The target is a DUF7678 domain-containing protein from an unclassified Neglectibacter.

Target sequence: MCRGWFKGTIGKYSYSAKVYDTPSRFGINHGRVSKLAIYDEDKRRREGWEAACIVNYDRGWDVRPKDKEAKDVLKSLLPE

Starting antibody Fv, numbered sequentially along each chain: VH: EVQLQESGAELMKPGASVKISCKATGYTDDDNIYEWIKQRPGHSLEWIGEINASNGKIYYNEKVKGKVTFTADASSNTAYMQLSSLTSEDSAVYYCARYVEDIEYWGQGTTLTVSS VL: DIELTQSPATLSVTPGDSVSLSCRASQSIRNFLHWYQQKSHESPRLLIKYANQLLSGIPSRFSGSGSGTDFTLSINSVETEDFGVYFCQQVYDIPLTFGGGTKLDIK

Here is the predicted structure of the unmutated complex.
Amino acid sequence: MCRGWFKGTIGKYSYSAKVYDTPSRFGINHGRVSKLAIYDEDKRRREGWEAACIVNYDRGWDVRPKDKEAKDVLKSLLPE
Amino acid sequence: EVQLQESGAELMKPGASVKISCKATGYTDDDNIYEWIKQRPGHSLEWIGEINASNGKIYYNEKVKGKVTFTADASSNTAYMQLSSLTSEDSAVYYCARYVEDIEYWGQGTTLTVSS
Amino acid sequence: DIELTQSPATLSVTPGDSVSLSCRASQSIRNFLHWYQQKSHESPRLLIKYANQLLSGIPSRFSGSGSGTDFTLSINSVETEDFGVYFCQQVYDIPLTFGGGTKLDIK
């Protein structure tokens, strides 16, 4: 995975991530992902961005994954 | 090039408060995490804490809880540290530092002298 | 808090000597260790990040090694501009902590 900003979707979820070249003190689990936002797009269309946010990390947790589905989506986006 | 300019030296009386500024200039991106570090004469460096100016998240070293308040103004690229109820133990050089793409840049230091 | 122990406290050397400075952590910090140089009346300057990543503009005579708990800063052929105090810092967990420093003095 190269460094930079990455955006995409997994099923009904959209995401954006900032990735460093190597593991960082700012990374999720001391990894390479320093910023990550994940949104439920079905909920976003009905209720807006704030309500749709299931994960937000900006060099520290803002919105932690709340249930198993959110945790599974997060895990699928993290390298190894 | 990123540069950090701290406010000038301060001579203060016990019990007063002081606010030290740290202005970032030069090339920067959206990474706005400011660190504050204390160095008393003859002592090592002591991490005071950090503020993420993008979202306002703050972490204080437990040893300075209640002594220190961080604020930041993202539009002016300036972070602030306020020290309250000053004592002679607060006499030190206070550094700010800023992370840009996981590289840390340091200010020149602000000397605080607290004397009766 | 993660403690860092630096040794020796002072090194007295002649320019041209090669030296190694030790930093030991109280628990594993992987490679999350930085090295700083502080000259008299100056702010610290970051030399090496994440144990072995030399910053741009730092002379190649500086190098870092180690992981886990034992870390080394090496200076091959010390120059007069290298005298000062060297600090290690762990960036693994808050509160971030520094070692006590190693003073590199001219003999």
């Amino acid at each position: 995975m190269c460094r930079g900003w990455f955006k995409g979707t997994i099923g009904k979820y959209s995401y954006s991530a900032k990735v460093y070249d190597t593991p960082s003190r700012f990374g999720i689990n001391h990894g390479r992902v320093s910023k990550l936002a994940i949104y439920d797009e079905d909920k976003r269309r009905r209720e807006g961005w704030e309500a749709a946010c299931i994960v937000n990390y900006d060099r520290g947790w803002d919105v932690r994954p709340k249930d198993k589905e959110a945790k599974d989506v997060l895990k699928s986006l993290l390298p190894e | 090039e990123v540069q950090l300019q701290e406010s000038g030296a301060e001579l203060m009386k016990p019990g007063a408060s002081v606010k030290i500024s740290c202005k970032a200039t030069g090339y920067t991106d959206d990474d706005n995490i400011y660190e504050w570090i204390k160095q008393r004469p003859g002592h090592s460096l002591e991490w005071i804490g950090e503020i993420n100016a993008s979202n306002g998240k703050i972490y204080y070293n437990e040893k300075v809880k209640g002594k220190v308040t961080f604020t930041a103004d993202a539009s002016s690229n300036t972070a602030y540290m306020q020290l309250s109820s000053l004592t002679s133990e607060d006499s030190a050089v206070y550094y700010c530092a800023r992370y840009v793409e996981d590289i840390e840049y340091w200010g020149q230091g602000t000397t605080l002298t607290v004397s009766s | 808090d993660i403690e860092l122990t630096q040794s020796p406290a002072t090194l007295s050397v002649t320019p041209g000597d090669s030296v190694s400075l030790s930093c030991r952590a109280s628990q594993s910090i992987r490679n999350f260790l930085h090295w700083y140089q502080q000259k008299s009346h100056e702010s610290p300057r970051l030399l090496i990040k994440y144990a072995n990543q030399l910053l741009s503009g730092i002379p190649s005579r500086f190098s870092g090694s180690g992981s886990g708990t034992d870390f080394t800063l090496s200076i091959n052929s010390v120059e007069t501009e290298d005298f000062g105090v060297y600090f290690c810092q762990q960036v693994y967990d808050i509160p971030l902590t520094f070692g006590g420093g190693t003073k590199l003095d001219i003999k």

All structures and effects on binding described here are computational predictions, not measurements.

Round 1 introduces heavy Y99Q/light V91D/light L96E into the starting design, the first reference. Heavy Y99 lies against target R25 and F26, while light V91 rests on R25 and light L96 grazes it. The combination is predicted to be strongly damaging and is discarded. No reliable complex is obtained. Although acids might seem to suit an arginine, the result suggests that target R25 needs some of its nonpolar surroundings.

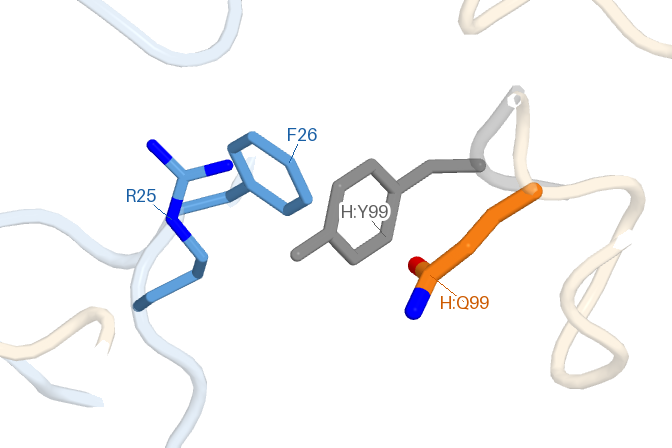
Heavy Y99Q overlaid on the reference pose near target R25 and F26, with the old side chain in gray, the new one in orange and target residues in blue. Throughout, dashed lines are the polar contacts of just the one model drawn; the text counts only contacts that most of the models share.

Round 2 tests heavy N32D, at a CDR-H1 asparagine that only brushes target R59. Predicted affinity rises, and the variant becomes the reference. The aspartate forms a salt bridge with R59, probably the source of the gain, since it adds a complementary charge with almost no change in shape. Elsewhere, heavy E101 settles against target Y20, and heavy K57 trades its salt bridge with target D62 for a hydrogen bond to the backbone of target W61.

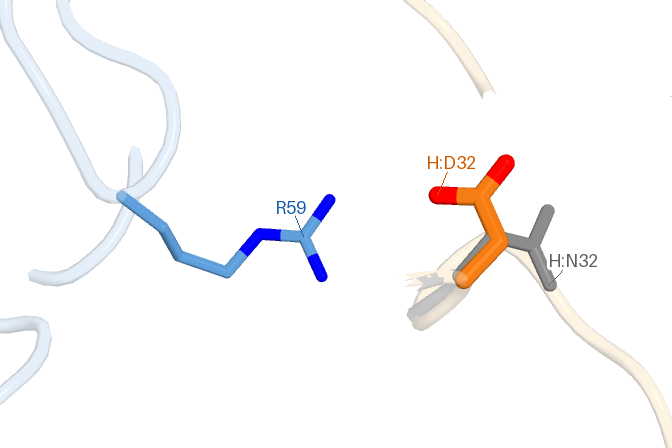
Heavy N32D beside target R59.

Round 3 applies heavy S54D/light Y50I. Heavy S54 in CDR-H2 hydrogen-bonds to target D58, while light Y50 in CDR-L2 lies against target S24 and hydrogen-bonds to it and to the R25 backbone. The pair is predicted to be harmful and is not kept. Heavy D54 only skims target R59, light I50 only skims target T22 and P23, and heavy N52, K57 and D102 also lose hydrogen bonds. Removing the tyrosine's polar contacts and placing an acid near target D58 are both plausible causes.

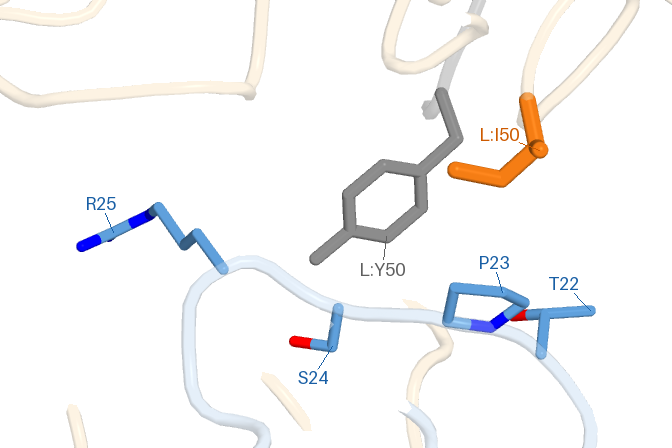
Light Y50I with target T22, P23, S24 and R25.

In round 4 the mutations are heavy E101V/light R30H/light V91A. Heavy E101 in CDR-H3 pairs with target R3 and leans on target Y20. Light R30 has marginal contact with target P23, N29 and H30, and light V91 sits against target R25. Predicted affinity falls sharply, and the reference stands. The variant cannot be placed with confidence. Loss of the charge pair or reduced cover over R25 could be responsible.

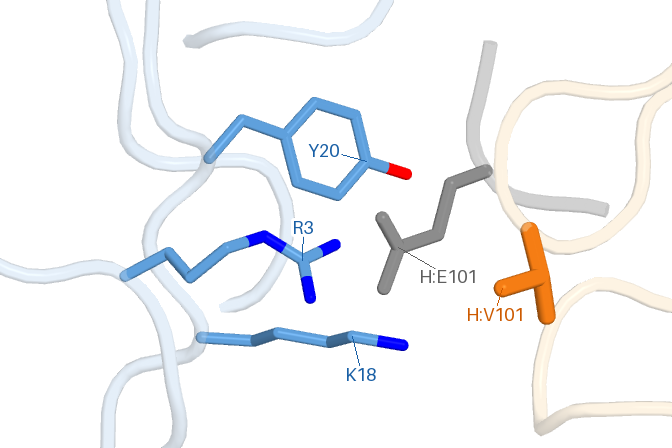
Heavy E101V overlaid on the reference pose near target R3, K18 and Y20.

Round 5 makes the single mutation light N31S, at a CDR-L1 position with no persistent target contact. It is predicted to be neutral, and the reference is unchanged. The serine does not engage the target either, which probably explains the indifference. A new hydrogen bond from the heavy D30 backbone to target K35 brings no evident benefit.

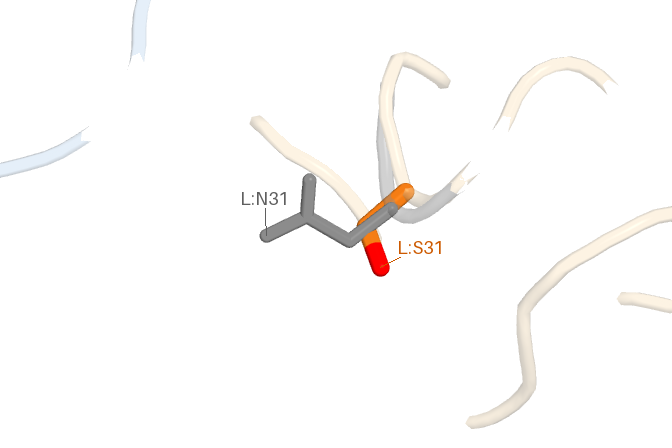
Light N31S, with no target residue close enough to be drawn.

Round 6 examines heavy N52Y/light R30S. Heavy N52 in CDR-H2 hydrogen-bonds to target D58, and light R30 lies at the fringe of target P23, N29 and H30. The variant is predicted to be deleterious and is set aside. The tyrosine rests on target R59, while the serine makes no lasting contact. Heavy N55 and K57 gain hydrogen bonds to target D58, and K57 leaves target W61 and regains its salt bridge with target D62. Heavy E101 moves off target Y20. These mixed gains and losses do not clearly explain the decline.

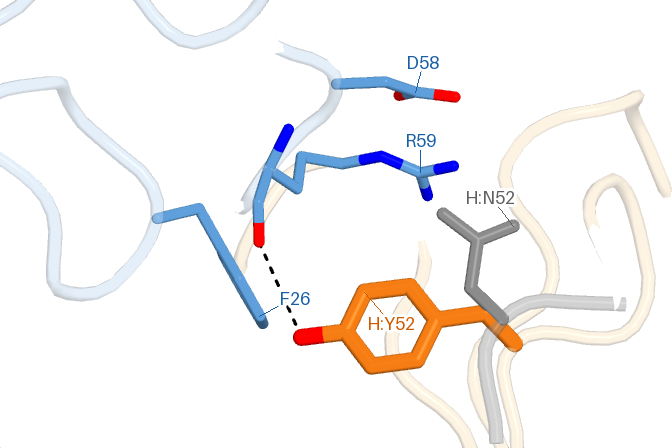
Heavy N52Y with target F26, D58 and R59.

Round 7 introduces light F32L/L96F. The ring of light F32 in CDR-L1 lies across target loop residues P23, S24, R25 and H30, and light L96 in CDR-L3 sits against R25 in the current reference. The pair is predicted to be severely harmful and is dropped. No dependable binding mode emerges. Leucine may cover the loop less well than a flat ring, or the larger residue at light 96 may crowd R25.

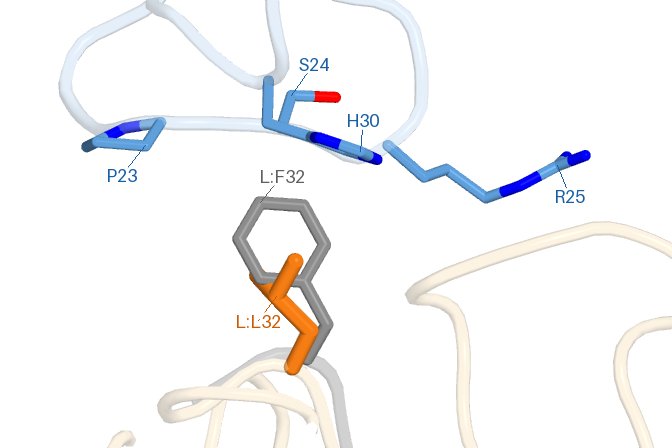
Light F32L overlaid on the reference pose near target P23, S24, R25 and H30.

Round 8 combines heavy I33K/heavy S54K/light F32L. Heavy I33 in CDR-H1 makes nonpolar contact with target F26, heavy S54 hydrogen-bonds to target D58, and light F32 covers the target loop around R25. Predicted affinity falls steeply, so the reference is retained. The complex is too uncertain to assign contacts. Added lysines near target R25 and R59 are likely to be repelled, although the loss of the light F32 ring could also account for the result.

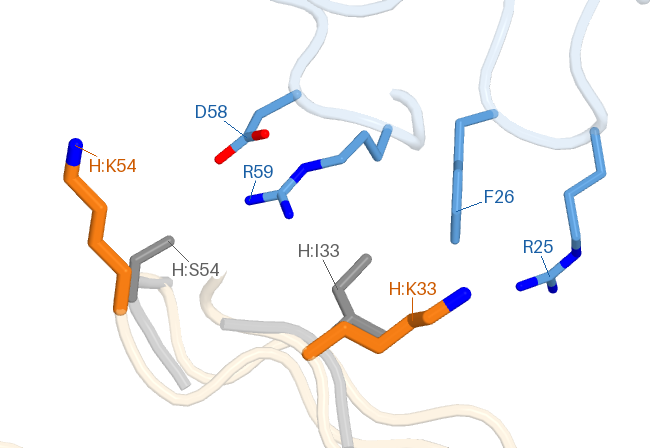
Heavy I33K/S54K overlaid on the reference pose near target R25, F26, D58 and R59.

Round 9 tests light R30G/Y92D. Light R30 grazes target P23, N29 and H30, whereas light Y92 in CDR-L3 lies against H30 and hydrogen-bonds to it through its own backbone. The mutations are predicted to be highly deleterious and are not carried forward. The modelled pose is unreliable. Aspartate probably cannot replace the aromatic surface against target H30, and glycine may also loosen CDR-L1.

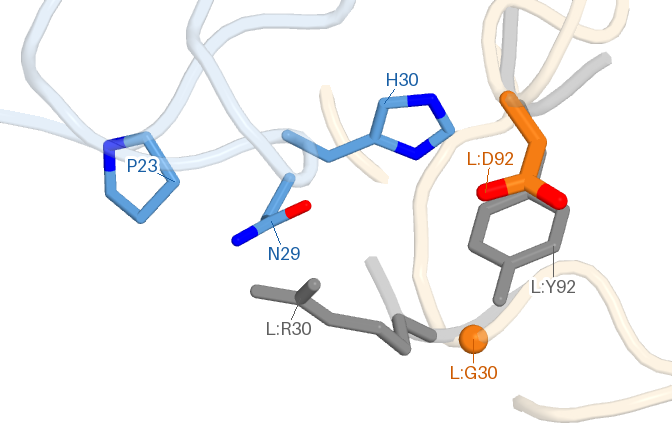
Light R30G/Y92D with target P23, N29 and H30.

Round 10 applies light V91L/L96N to CDR-L3 side chains that both rest on target R25. Predicted affinity falls, and the reference stays. Light L91 still contacts R25, and light N96 hydrogen-bonds to it. Heavy D30 gains a salt bridge with target K18 and a backbone hydrogen bond to target K35, and heavy K57 comes against target D62. The added contacts do not explain the loss, though R25 may fit better against the original valine and leucine.

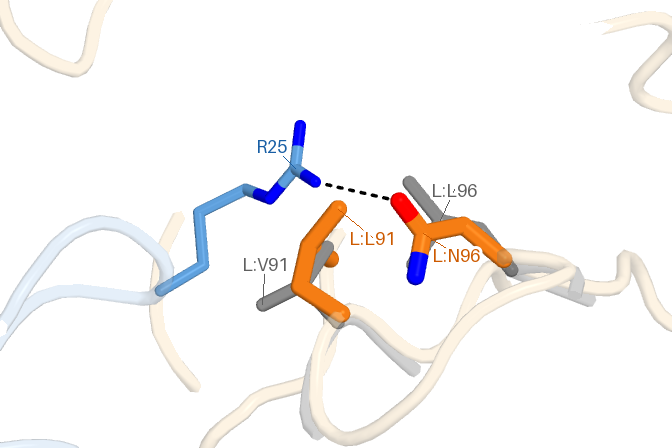
Light V91L/L96N beside target R25.

Round 11 makes light F32K alone, replacing the ring that spans target P23, S24, R25 and H30. The mutation is predicted to be strongly damaging and is rejected. No credible complex is found, and here the effect belongs to one position. A flexible, positively charged chain is probably a poor substitute for a broad aromatic face, particularly next to target R25.

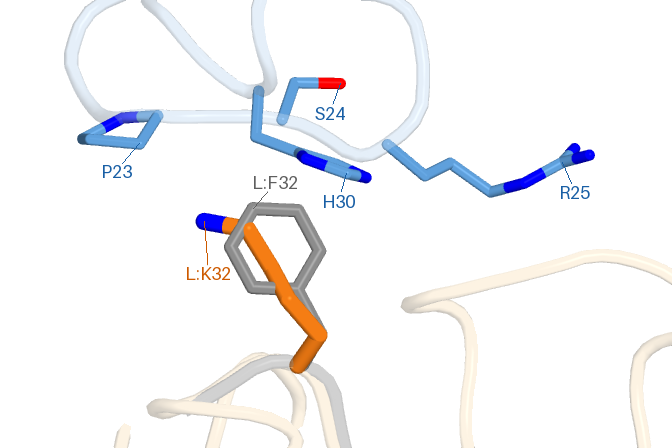
Light F32K overlaid on the reference pose near target P23, S24, R25 and H30.

In round 12 the mutations are light R30K/F32Q/Y50V. All face the same target loop: light R30 at its edge, light F32 across it, and light Y50 hydrogen-bonded to target S24 and the R25 backbone. Predicted affinity falls far below that of the reference, which is kept. The new contacts cannot be established. Removing both aromatic residues probably strips away much of the light chain's hold on this loop.

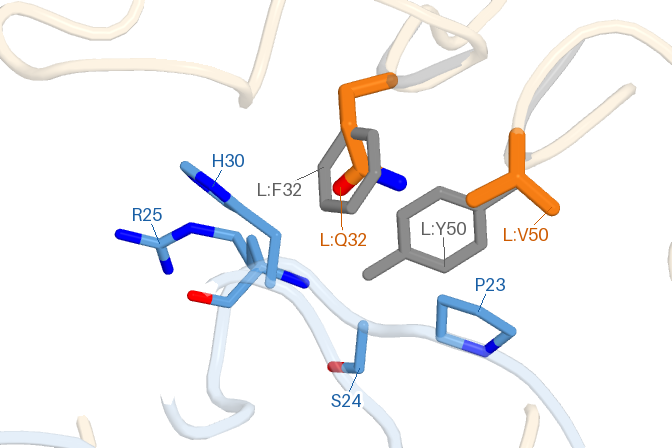
Light F32Q/Y50V overlaid on the reference pose near target P23, S24, R25 and H30.

Round 13 introduces heavy K57F/light Y50F. Heavy K57 in CDR-H2 hydrogen-bonds to the backbone of target W61, and light Y50 to target S24 and the R25 backbone. The pair is predicted to be very harmful and is discarded. No well-defined pose results. Phenylalanine can make none of these side-chain hydrogen bonds, so the tyrosine hydroxyl, the lysine amine or both appear to matter.

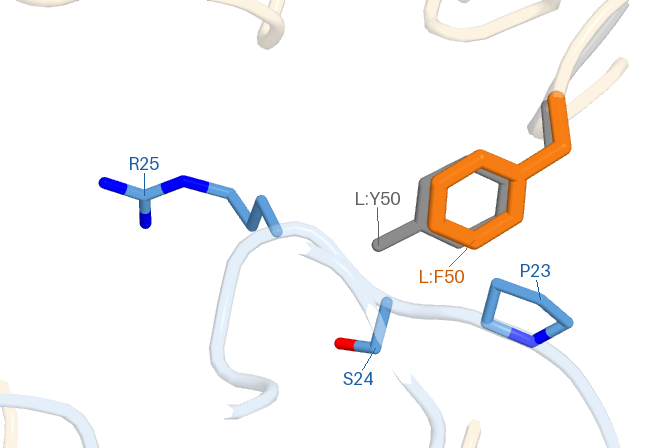
Light Y50F overlaid on the reference pose near target P23, S24 and R25.

Round 14 tests heavy Y59R, at a CDR-H2 tyrosine in glancing contact with target G60. The mutation is predicted to be tolerated, without displacing the reference. The arginine lies near the like charge of target R25. Heavy K57 meanwhile closes on target D62 to form a salt bridge, and heavy E101 loses contact with target Y20. These effects may roughly cancel at what seems to be a peripheral position.

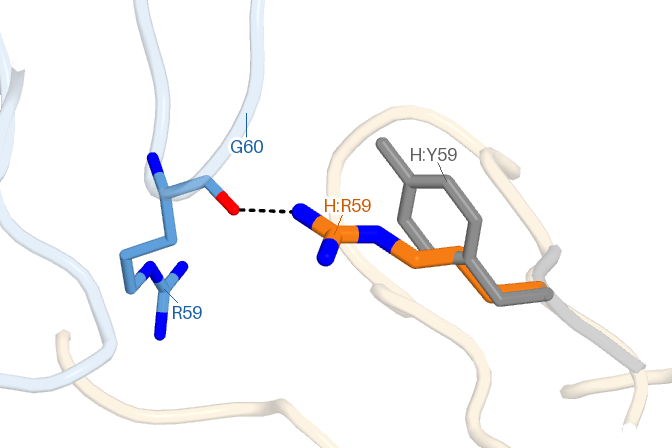
Heavy Y59R with target R59 and G60.

Round 15 makes light Y92F, where the tyrosine lies against target H30 and its backbone hydrogen-bonds to the same residue. The change is predicted to be harmless but offers no gain, so tyrosine is retained. Phenylalanine preserves both interactions. The hydroxyl therefore appears dispensable, with the ring and backbone doing the work.

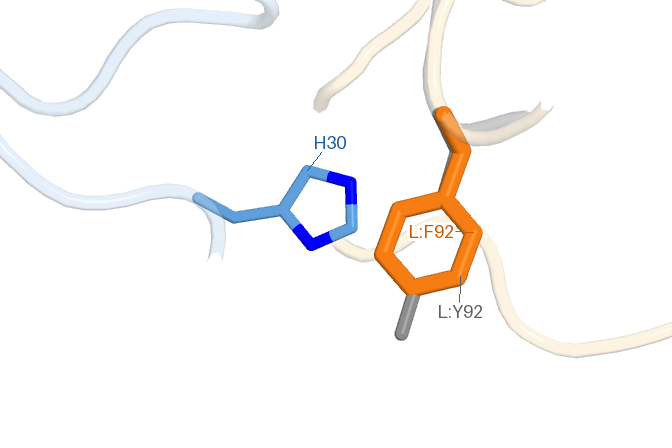
Light Y92F beside target H30.

Round 16 examines heavy N52Y/E104P. Heavy N52 hydrogen-bonds to target D58, while heavy E104 in CDR-H3 has no stable target contact. The pair is predicted to be advantageous and becomes the reference. Heavy Y52 lies against both F26 and R59 of the target, and the proline makes no lasting contact. Heavy D30 gains a hydrogen bond to target W5, a salt bridge with target K18 and a backbone hydrogen bond to target K35. Heavy K57 releases target W61, and heavy E101 releases target Y20. Because N52Y is also part of the deleterious pair in round 6, its value appears to depend on context, or the gain comes from the proline, which might stiffen CDR-H3. Neither mutation is tested alone.

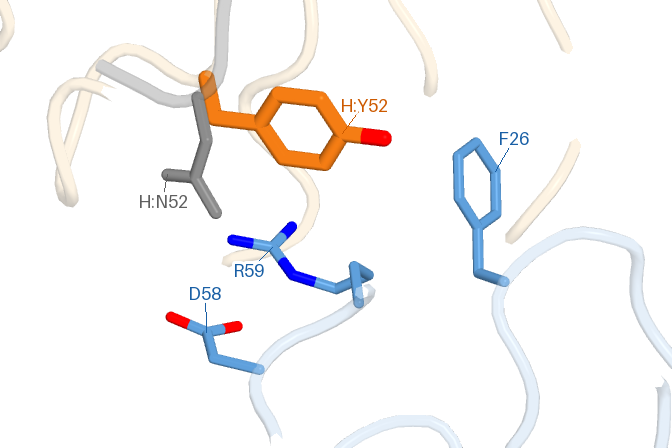
Heavy N52Y shown against target F26, D58 and R59.

Round 17 applies heavy Y52W/heavy K57R/light F32I. Heavy Y52 rests on target F26 and R59. Heavy K57 now hydrogen-bonds to the backbone of target D58 and G60 and pairs with target D62, and light F32 still covers the target loop around R25. The set is predicted to be severely deleterious and is dropped. The variant has no trustworthy pose. Loss of the light F32 ring is a likely contributor, in line with every other variant lacking it, but the bulkier heavy-chain residues may also fit poorly.

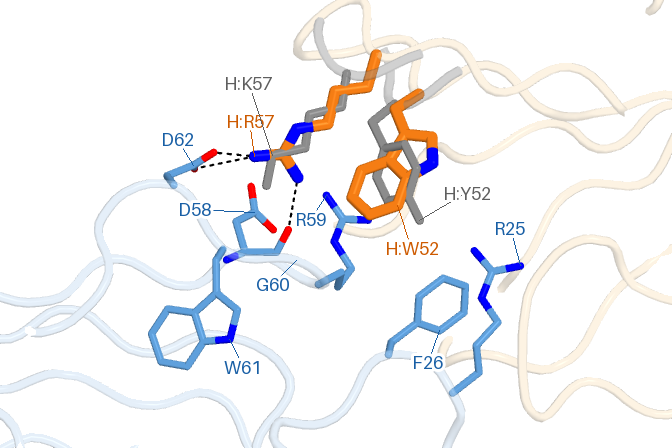
Heavy Y52W/K57R overlaid on the reference pose near target R25, F26, D58, R59, G60, W61 and D62.

Round 18 introduces heavy E101D/light R30S/light N31S. In this reference, heavy E101 and light N31 have no persistent target contact, and light R30 hydrogen-bonds to the backbone of target H30. Predicted affinity rises, and the variant becomes the reference. Heavy D101 forms a salt bridge with target R3, heavy Y99 gains a hydrogen bond to target R25, and neither serine engages the target. The shorter acid may hold its charge more steadily against R3, outweighing the lost light R30 bond, although its contribution is not isolated.

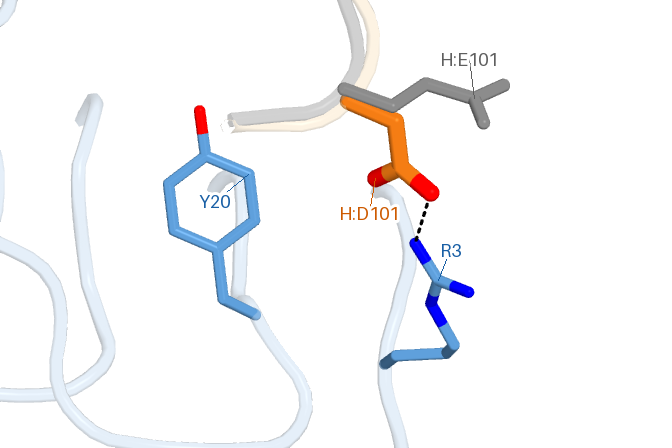
Heavy E101D with target R3 and Y20.

The round 18 variant is the best design overall. It carries heavy N32D/N52Y/E101D/E104P and light R30S/N31S, is predicted to bind far better than the starting design, and has a confidently modelled interface.

Final design: VH: EVQLQESGAELMKPGASVKISCKATGYTDDDDIYEWIKQRPGHSLEWIGEIYASNGKIYYNEKVKGKVTFTADASSNTAYMQLSSLTSEDSAVYYCARYVDDIPYWGQGTTLTVSS VL: DIELTQSPATLSVTPGDSVSLSCRASQSISSFLHWYQQKSHESPRLLIKYANQLLSGIPSRFSGSGSGTDFTLSINSVETEDFGVYFCQQVYDIPLTFGGGTKLDIK

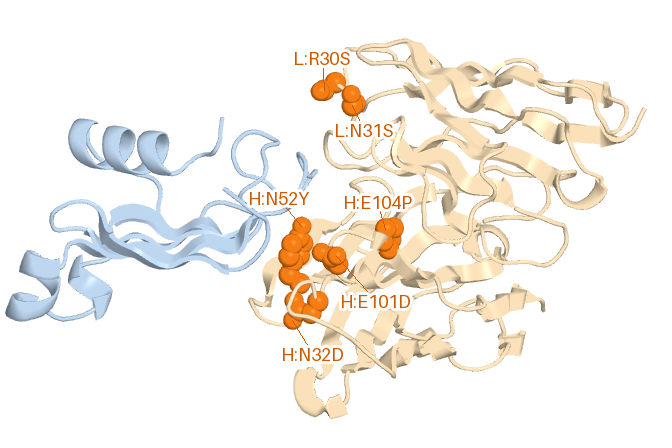
The whole final complex, with the target in pale blue, the binder in pale orange and side chains that differ from the start as orange spheres.

The predictions favor a binder that meets this target's basic residues with acids. Heavy E35 and E50 pair with target R25, heavy D32 with target R59 and heavy D101 with target R3. Heavy D30 and D31 engage target K18, and D30 also reaches target K35. Of these, only the aspartate at heavy 32 is supported by a single mutation.

Around those charges, the predictions favor aromatic and aliphatic cover for the target loop from P23 to H30. That means phenylalanine at light 32, a hydrogen-bonding tyrosine at light 50, tyrosine or phenylalanine at light 92, and valine and leucine at light 91 and 96. Heavy I33, Y52 and Y99 lie against target F26, while the polar heavy N55 and K57 engage the target segment from D58 to D62.

The predictions disfavor replacing the light F32 ring. On the less direct evidence of combined mutations, they also disfavor polar residues at light 91 and 96, an acid at light 92, lysines at heavy 33 and 54, and side chains unable to hydrogen-bond at light 50 or heavy 57. The peripheral positions light 31 and heavy 59 accept the substitutions tested with little predicted effect.